The target is an HPt domain-containing protein from Roseburia, or possibly one domain of it. Its site is a largely helical surface where a hydrophobic patch adjoins a polar edge, and the binder is a nanobody that reaches it through the CDR3 loop. All structures and effects described here are computed predictions, plausible but untested by experiment.

Target sequence: MLTHEFEIRKSSVEMERNMTLSECYEEMGADLHEVLRRLKTEERIGKFLKLILKDTNYESLCKALEEKNYEQAFTYIHNLKGLAMNLGLTPLLVPAQELCEELRDGEPERELKPLLDEVAAAYQKVLGIVERLD

Starting nanobody: QVQLVESGGGLVQAGGSLRLSCGASGTDYIFDTMGWYRQASGKQRELVASITSDGRTNYADSVKGRFTISRDNAKNTVYLQMNSLKPEDTAVYYCKAQYIELGIQLEYWGQGTQVTVSS

Computed backbone of the complex, before any changes:
């Protein structure tokens, strides 16, 4: 159950050492200065990074794909691509873009599991980093 | 912590009316979409009605003309006026609220309120 495993993962990481915003972005492989230009302050960046821990796009995407509701699935993966772009979540950007493009015109032409697995792995990596933010 | 609390459920005879309310607490933001879902015993949860922050509505075919959704953004509250109730409307009614910013989606559900329509 992706939802159950996802919730357990979020909880278990809270016991690790805290990181600064700069350290989070180093681990993301992204330039904090570029994200600051878009979001203006470190306080705003930190606020939105912590909101990612409450994000429901991935859960909703998985449910939509199980139901073969590709229009709805496109909405959620488009949101995931957007949050990756806006917040500089480099590990997630390419996987989200690839799945987003496969779903853009409705029923997919390729098998989705490899694309979804890459999104899942990237999403979990991002959550692991953000959970350690001060 | 964001919480959604439903109220207004109960037992009513067929043909009667009920008004459900759902208040959101624990947040400063206005939800982009709020709505009502219902789940009858042994069935899947289904959309009843939804409303966006700017007032656009969507209704299940089975309730069109009988139910009216509305919201008060200042109170962060959504309402469902249910008229001409039928035994088939018997279900647990759940409030749902959704907020989206910068691609982040926050989705919340209430605990549910029972509506029972007797013949």
């Amino acid at each position: 159950m992706l939802t159950h495993e996802f919730e357990i993962r979020k909880s278990s990481v809270e016991m690790e050492r805290n990181m600064t915003l700069s350290e989070c972005y180093e681990e993301m492989g992204a330039d904090l200065h570029e994200v600051l230009r878009r979001l203006k302050t470190e306080e705003r960046i930190g606020k939105f990074l912590k909101l990612i821990l409450k994000d429901t796009n991935y859960e909703s995407l998985c449910k939509a794909l199980e139901e073969k509701n590709y229009e709805q699935a496109f909405t959620y993966i488009h949101n995931l691509k957007g949050l990756a772009m806006n917040l500089g979540l480099t590990p997630l950007l390419v996987p989200a873009q690839e799945l987003c493009e496969e779903l853009r015109d409705g029923e997919p032409e390729r098998e989705l599991k490899p694309l979804l697995d890459e999104v899942a792995a990237a999403y979990q990596k991002v959550l692991g980093i953000v959970e350690r933010l001060d | 912590q964001v919480q959604l609390v439903e109220s207004g459920g109960g037992l009513v005879q067929a043909g009667g009316s009920l008004r459900l309310s759902c208040g959101a607490s624990g947040t400063d933001y206005i939800f982009d979409t709020m709505g009502w879902y219902r789940q009858a015993s042994g069935k899947q949860r289904e959309l009843v009605a939804s409303i966006t922050s700017d007032g656009r509505t969507n209704y299940a075919d089975s309730v069109k003309g009988r139910f009216t959704i509305s919201r008060d953004n200042a109170k962060n509250t959504v309402y469902l006026q249910m008229n001409s109730l039928k035994p088939e409307d018997t279900a647990v009614y759940y409030c749902k609220a959704q907020y989206i910013e910068l691609g982040i989606q926050l989705e919340y559900w209430g605990q549910g309120t029972q509506v029972t329509v007797s013949s």

Residues are numbered sequentially along each chain, not by an antibody scheme. Positions 99 to 108 belong to the binder's CDR3, and all lower numbers mentioned belong to the target. At the start, I104 lies among the target's F48, L51, I52, D55, L83 and L87, while the neighbouring loop backbone hydrogen-bonds to D55, T56, N57 and N86. Each trial mutates the best design so far, called the parent.

Trial 1 makes L102R/G103K/L106N/Y108N. In the parent, L102 rests against F48 and N86, the G103 backbone bonds to N57, L106 contacts K54, and Y108 grazes that same lysine. Predicted affinity falls sharply, and the variant has no reliable placement. Adding positive charges beside a hydrophobic patch may be costly, but the mutations cannot be judged separately.

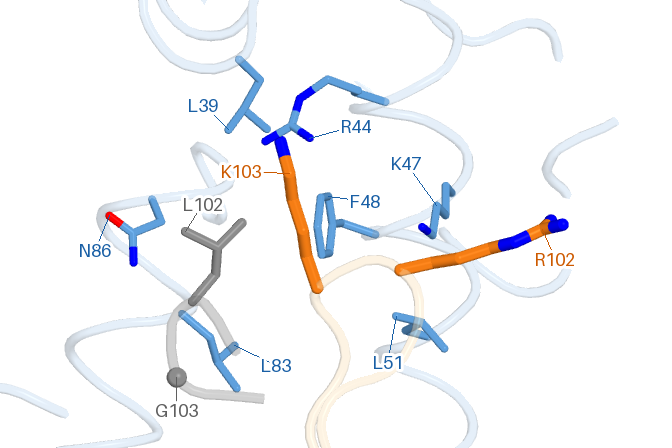
L102R/G103K overlaid on the parent's pose near F48, L83 and N86, with old side chains gray, new ones orange and target residues blue. Dashes in these pictures mark polar contacts in a single prediction; the text counts only contacts that most of the models share.

Trial 2 shortens an amide side chain with Q105N. Q105 hydrogen-bonds to T56 and S60 and lies against Y76, while its backbone bonds to D55 and T56. Predicted binding is improved, and this design becomes the parent. N105 gives up S60 and Y76 but keeps the bonds to D55 and T56, and L102 gains contact with L39. The shorter side chain may let the loop settle more comfortably.

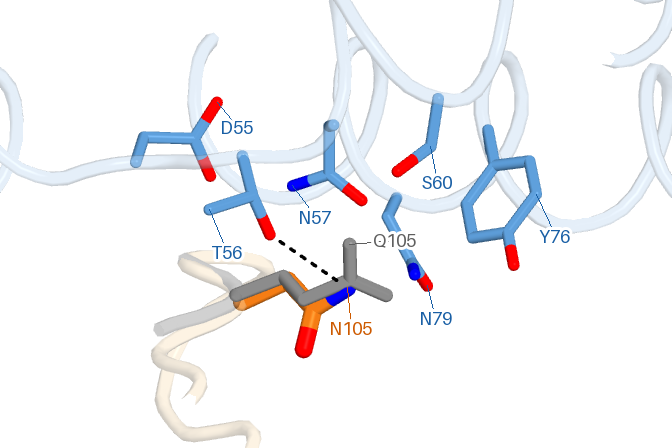
Q105N beside the target's D55, T56, S60 and Y76.

Trial 3 introduces Y99K/I100L/L106Y/E107F. Y99 and I100 have no consistent target contact, L106 meets K54, and E107 now only brushes T56 and S60. Predicted affinity rises markedly, and all four mutations are carried forward. Y106 reaches L51 as well as K54, F107 lies against T56, and Y108 settles onto K54. L100 just reaches N79, while K99 finds no steady partner. The new aromatic rings probably help by covering more target surface, although no single mutation can be credited.

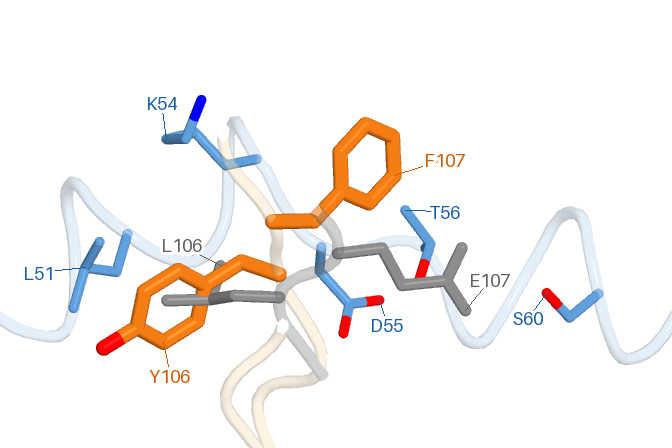
L106Y/E107F with the target's L51, K54, T56 and S60.

Trial 4 tests E101L/G103D/N105T/F107V. E101 contacts F48, G103 and N105 supply hydrogen bonds to the stretch from D55 to N57, and F107 covers T56. Predicted binding is greatly reduced, with no dependable structure to inspect. Crowding at position 103 or loss of the asparagine's bond to T56 could contribute.

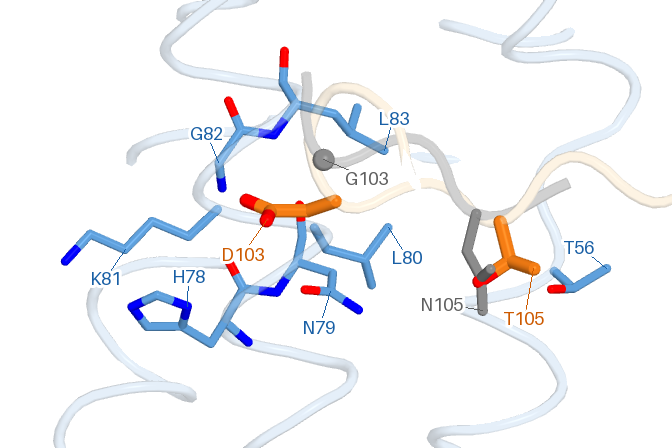
G103D/N105T superimposed on the parent's pose near T56, N79, G82 and L83.

Trial 5 makes Y106A, removing the ring that lies against L51 and K54. The result is a large fall in predicted affinity, and the binder's position becomes uncertain. Because this mutation stands alone, it shows that the side chain matters in the model. Alanine is probably too short to cover L51 and the hydrocarbon portion of K54.

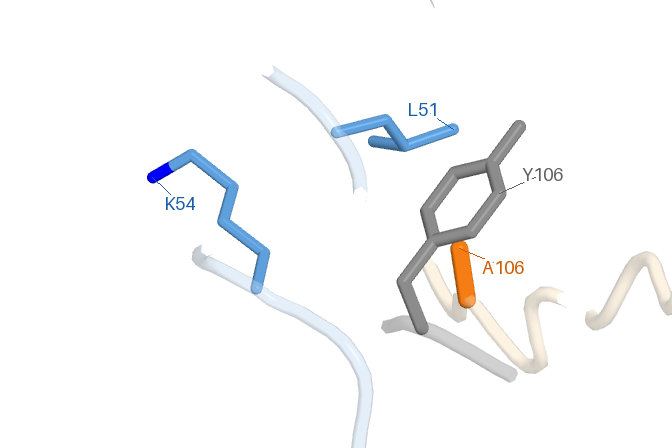
Y106A next to the target's L51 and K54.

Trial 6, G103F, adds a ring where glycine contributes only a backbone bond to N57. Predicted binding is reduced. F103 keeps that bond and presses against N79, G82 and L83, while L102 gains contact with L87 but loses its backbone bond to N86. The added bulk appears to shift the loop, at a cost that the new contacts do not repay.

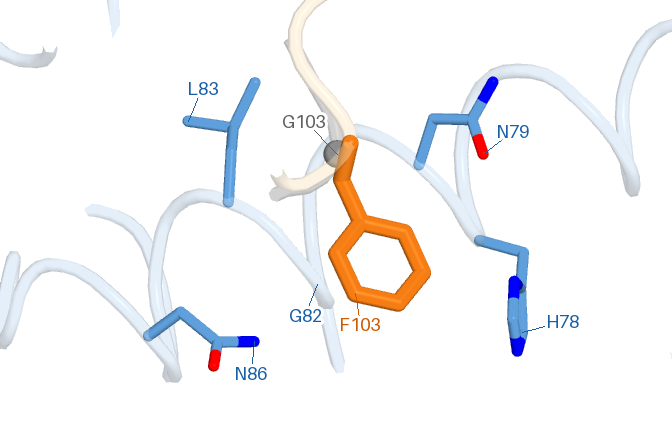
G103F with the target's N79, G82, L83 and N86.

Trial 7 combines E101Y/G103W/N105K/Y108D. The parent uses these positions to contact F48, bond to D55, T56 and N57, and rest against K54. Predicted affinity drops steeply, and no trustworthy pose emerges. Tryptophan may crowd the loop, and lysine is a poor mimic of a short amide, but their effects are entangled with the others.

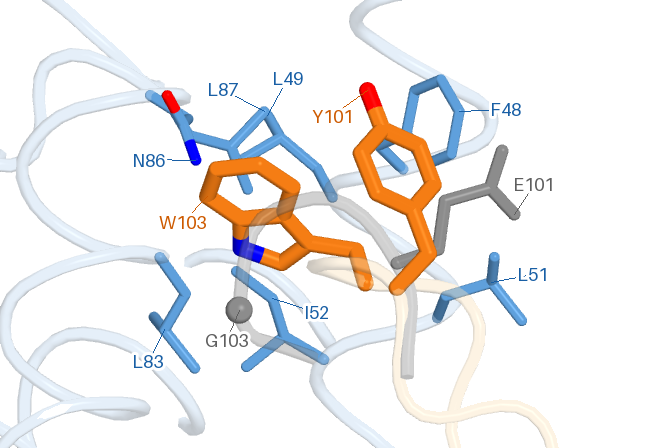
E101Y/G103W placed on the parent's pose near F48, I52, L83 and N86.

Trial 8 makes I104S at the residue nestled among F48, L51, I52, D55 and L83. Predicted binding is severely reduced, leaving the complex poorly defined. A small hydroxyl-bearing side chain would probably leave this mostly hydrophobic pocket underfilled.

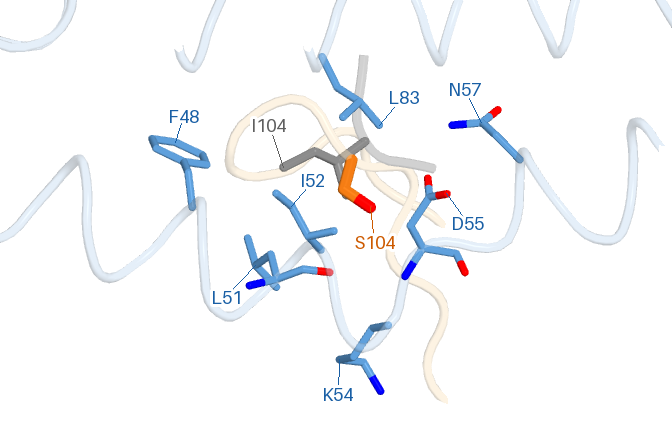
I104S overlaid on the parent's pose among F48, L51, I52 and L83.

Trial 9 returns to the glycine whose backbone bonds to N57, this time with G103R. Predicted affinity falls far below the parent's. R103 nevertheless retains the backbone bond, adds hydrogen bonds to H78 and N79, and contacts N79, G82 and L83. These contacts do not explain the loss. Accommodating a bulky side chain may again be costly, compounded here by partial burial of a charge.

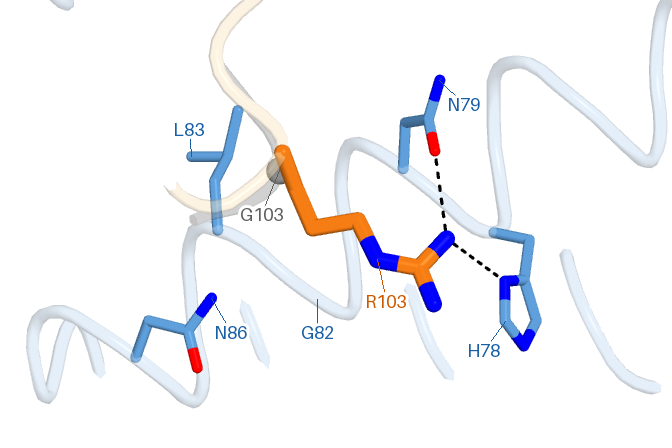
G103R beside the target's H78, N79, G82 and L83.

Trial 10 introduces L102E/Y106R/F107Y/Y108I. L102 touches L39, F48 and N86, while the aromatic residues cover L51, K54 and T56. Predicted binding is much reduced, and the new contacts cannot be assigned. Charged replacements at 102 and 106 plausibly suit their nonpolar neighbours poorly.

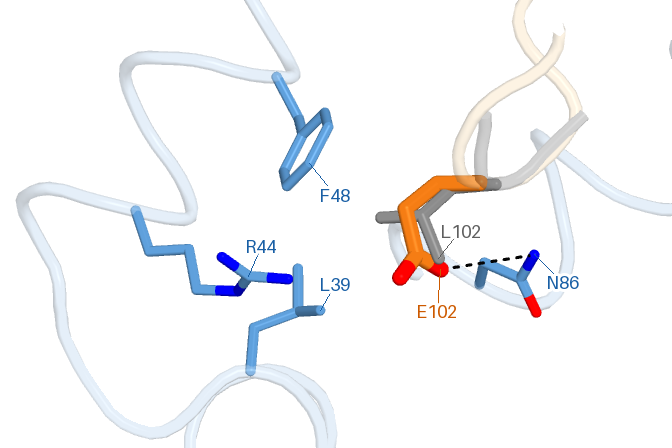
L102E with the target's L39, R44, F48 and N86.

Trial 11, I104V, trims one carbon from the side chain that meets F48, L51, I52, D55 and L83. Predicted affinity falls sharply, and the binder has no convincing placement. Valine remains hydrophobic and branched, so this result, together with I104S, suggests that the pocket needs sufficient volume as well as nonpolar character.

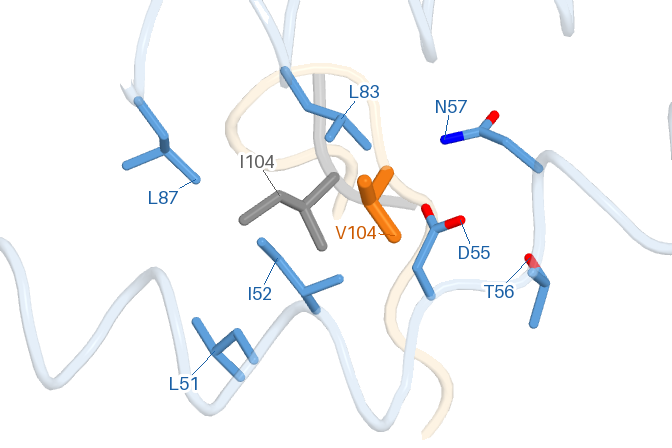
I104V superimposed on the parent's pose near L51, I52, D55 and L83.

Trial 12 makes E101F/I104L/N105K/Y106W, altering the contact with F48, the pocket residue, the amide bonded to T56 and the ring over L51 and K54. A large reduction in predicted binding follows, without a reliable pose. Leucine matches isoleucine in size but branches differently, so shape may matter, though the accompanying mutations could equally be responsible.

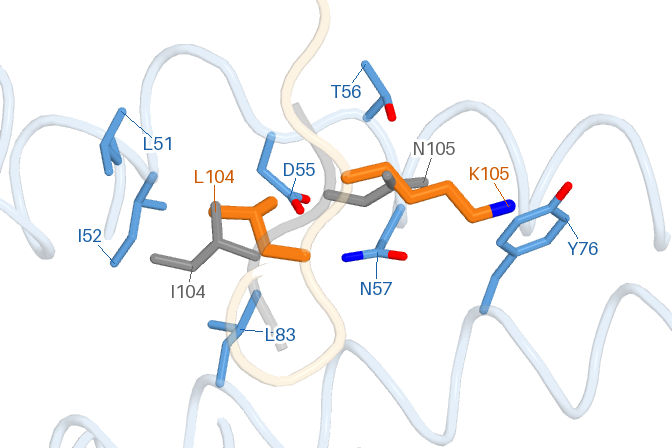
I104L/N105K placed on the parent's pose near I52, D55, T56 and Y76.

Trial 13 tests L100A/L102I/I104L/N105G. L100 grazes N79, L102 and I104 occupy the hydrophobic patch, and N105 bonds to D55 and T56. Predicted affinity is far lower, and the interface is unresolved. Altered branching could spoil the fit, while glycine could loosen the loop.

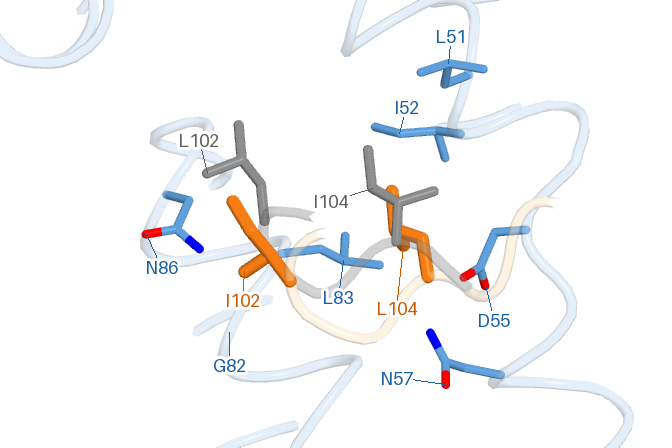
L102I/I104L overlaid on the parent's pose near L51, I52, L83 and N86.

Trial 14 makes L102Y, replacing a leucine that contacts L39, F48 and N86 and bonds to N86 through its backbone. Predicted binding is reduced. Y102 preserves all these interactions and adds a hydrogen bond to R44, so the contacts alone offer no explanation. The rigid ring may simply fit less well than leucine.

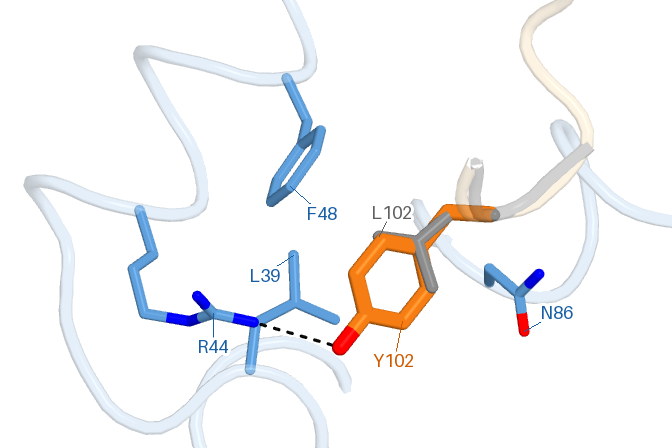
L102Y among the target's L39, R44, F48 and N86.

Trial 15 applies G103M/I104V/N105T/Y106Q to the segment that bonds to D55, T56 and N57, fills the pocket and covers K54. Predicted affinity falls heavily, with no well-defined complex. I104V is already damaging alone and may be enough to account for this.

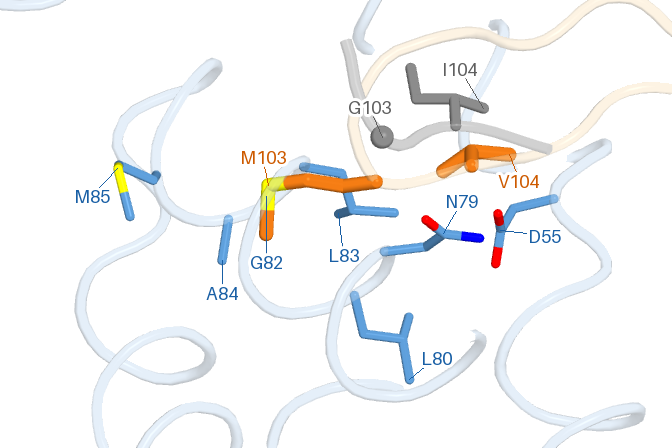
G103M/I104V superimposed on the parent's pose near D55, N79, G82 and L83.

The best design is the one from trial 3, carrying Y99K/I100L/Q105N/L106Y/E107F. Its predicted binding is greatly improved over the start, and its interface is modelled with moderate confidence.

Final nanobody: QVQLVESGGGLVQAGGSLRLSCGASGTDYIFDTMGWYRQASGKQRELVASITSDGRTNYADSVKGRFTISRDNAKNTVYLQMNSLKPEDTAVYYCKAQKLELGINYFYWGQGTQVTVSS

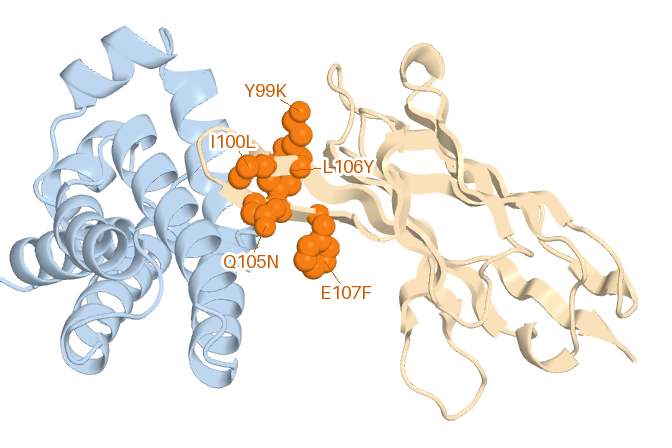
The final complex, with the target pale blue, the binder pale orange and side chains that differ from the start as orange spheres.

Against this target, the predictions favor an interface carried by binder positions 101 to 108, with backbone hydrogen bonds to D55, T56, N57 and N86. They favor isoleucine in the pocket at 104, leucine against L39 and F48 at 102, glycine at 103, and the short amide of asparagine at 105. Aromatic residues at 106 to 108 suit the surface formed by L51, K54 and T56, with the clearest evidence for Y106. E101 contacts F48, but like positions 99, 100, 107 and 108 it is never varied alone, so its preference remains open. The changes to avoid, by these predictions, are shrinking 104 or 106, adding bulk at 103 and enlarging 102 to tyrosine, even where the larger residue makes additional contacts.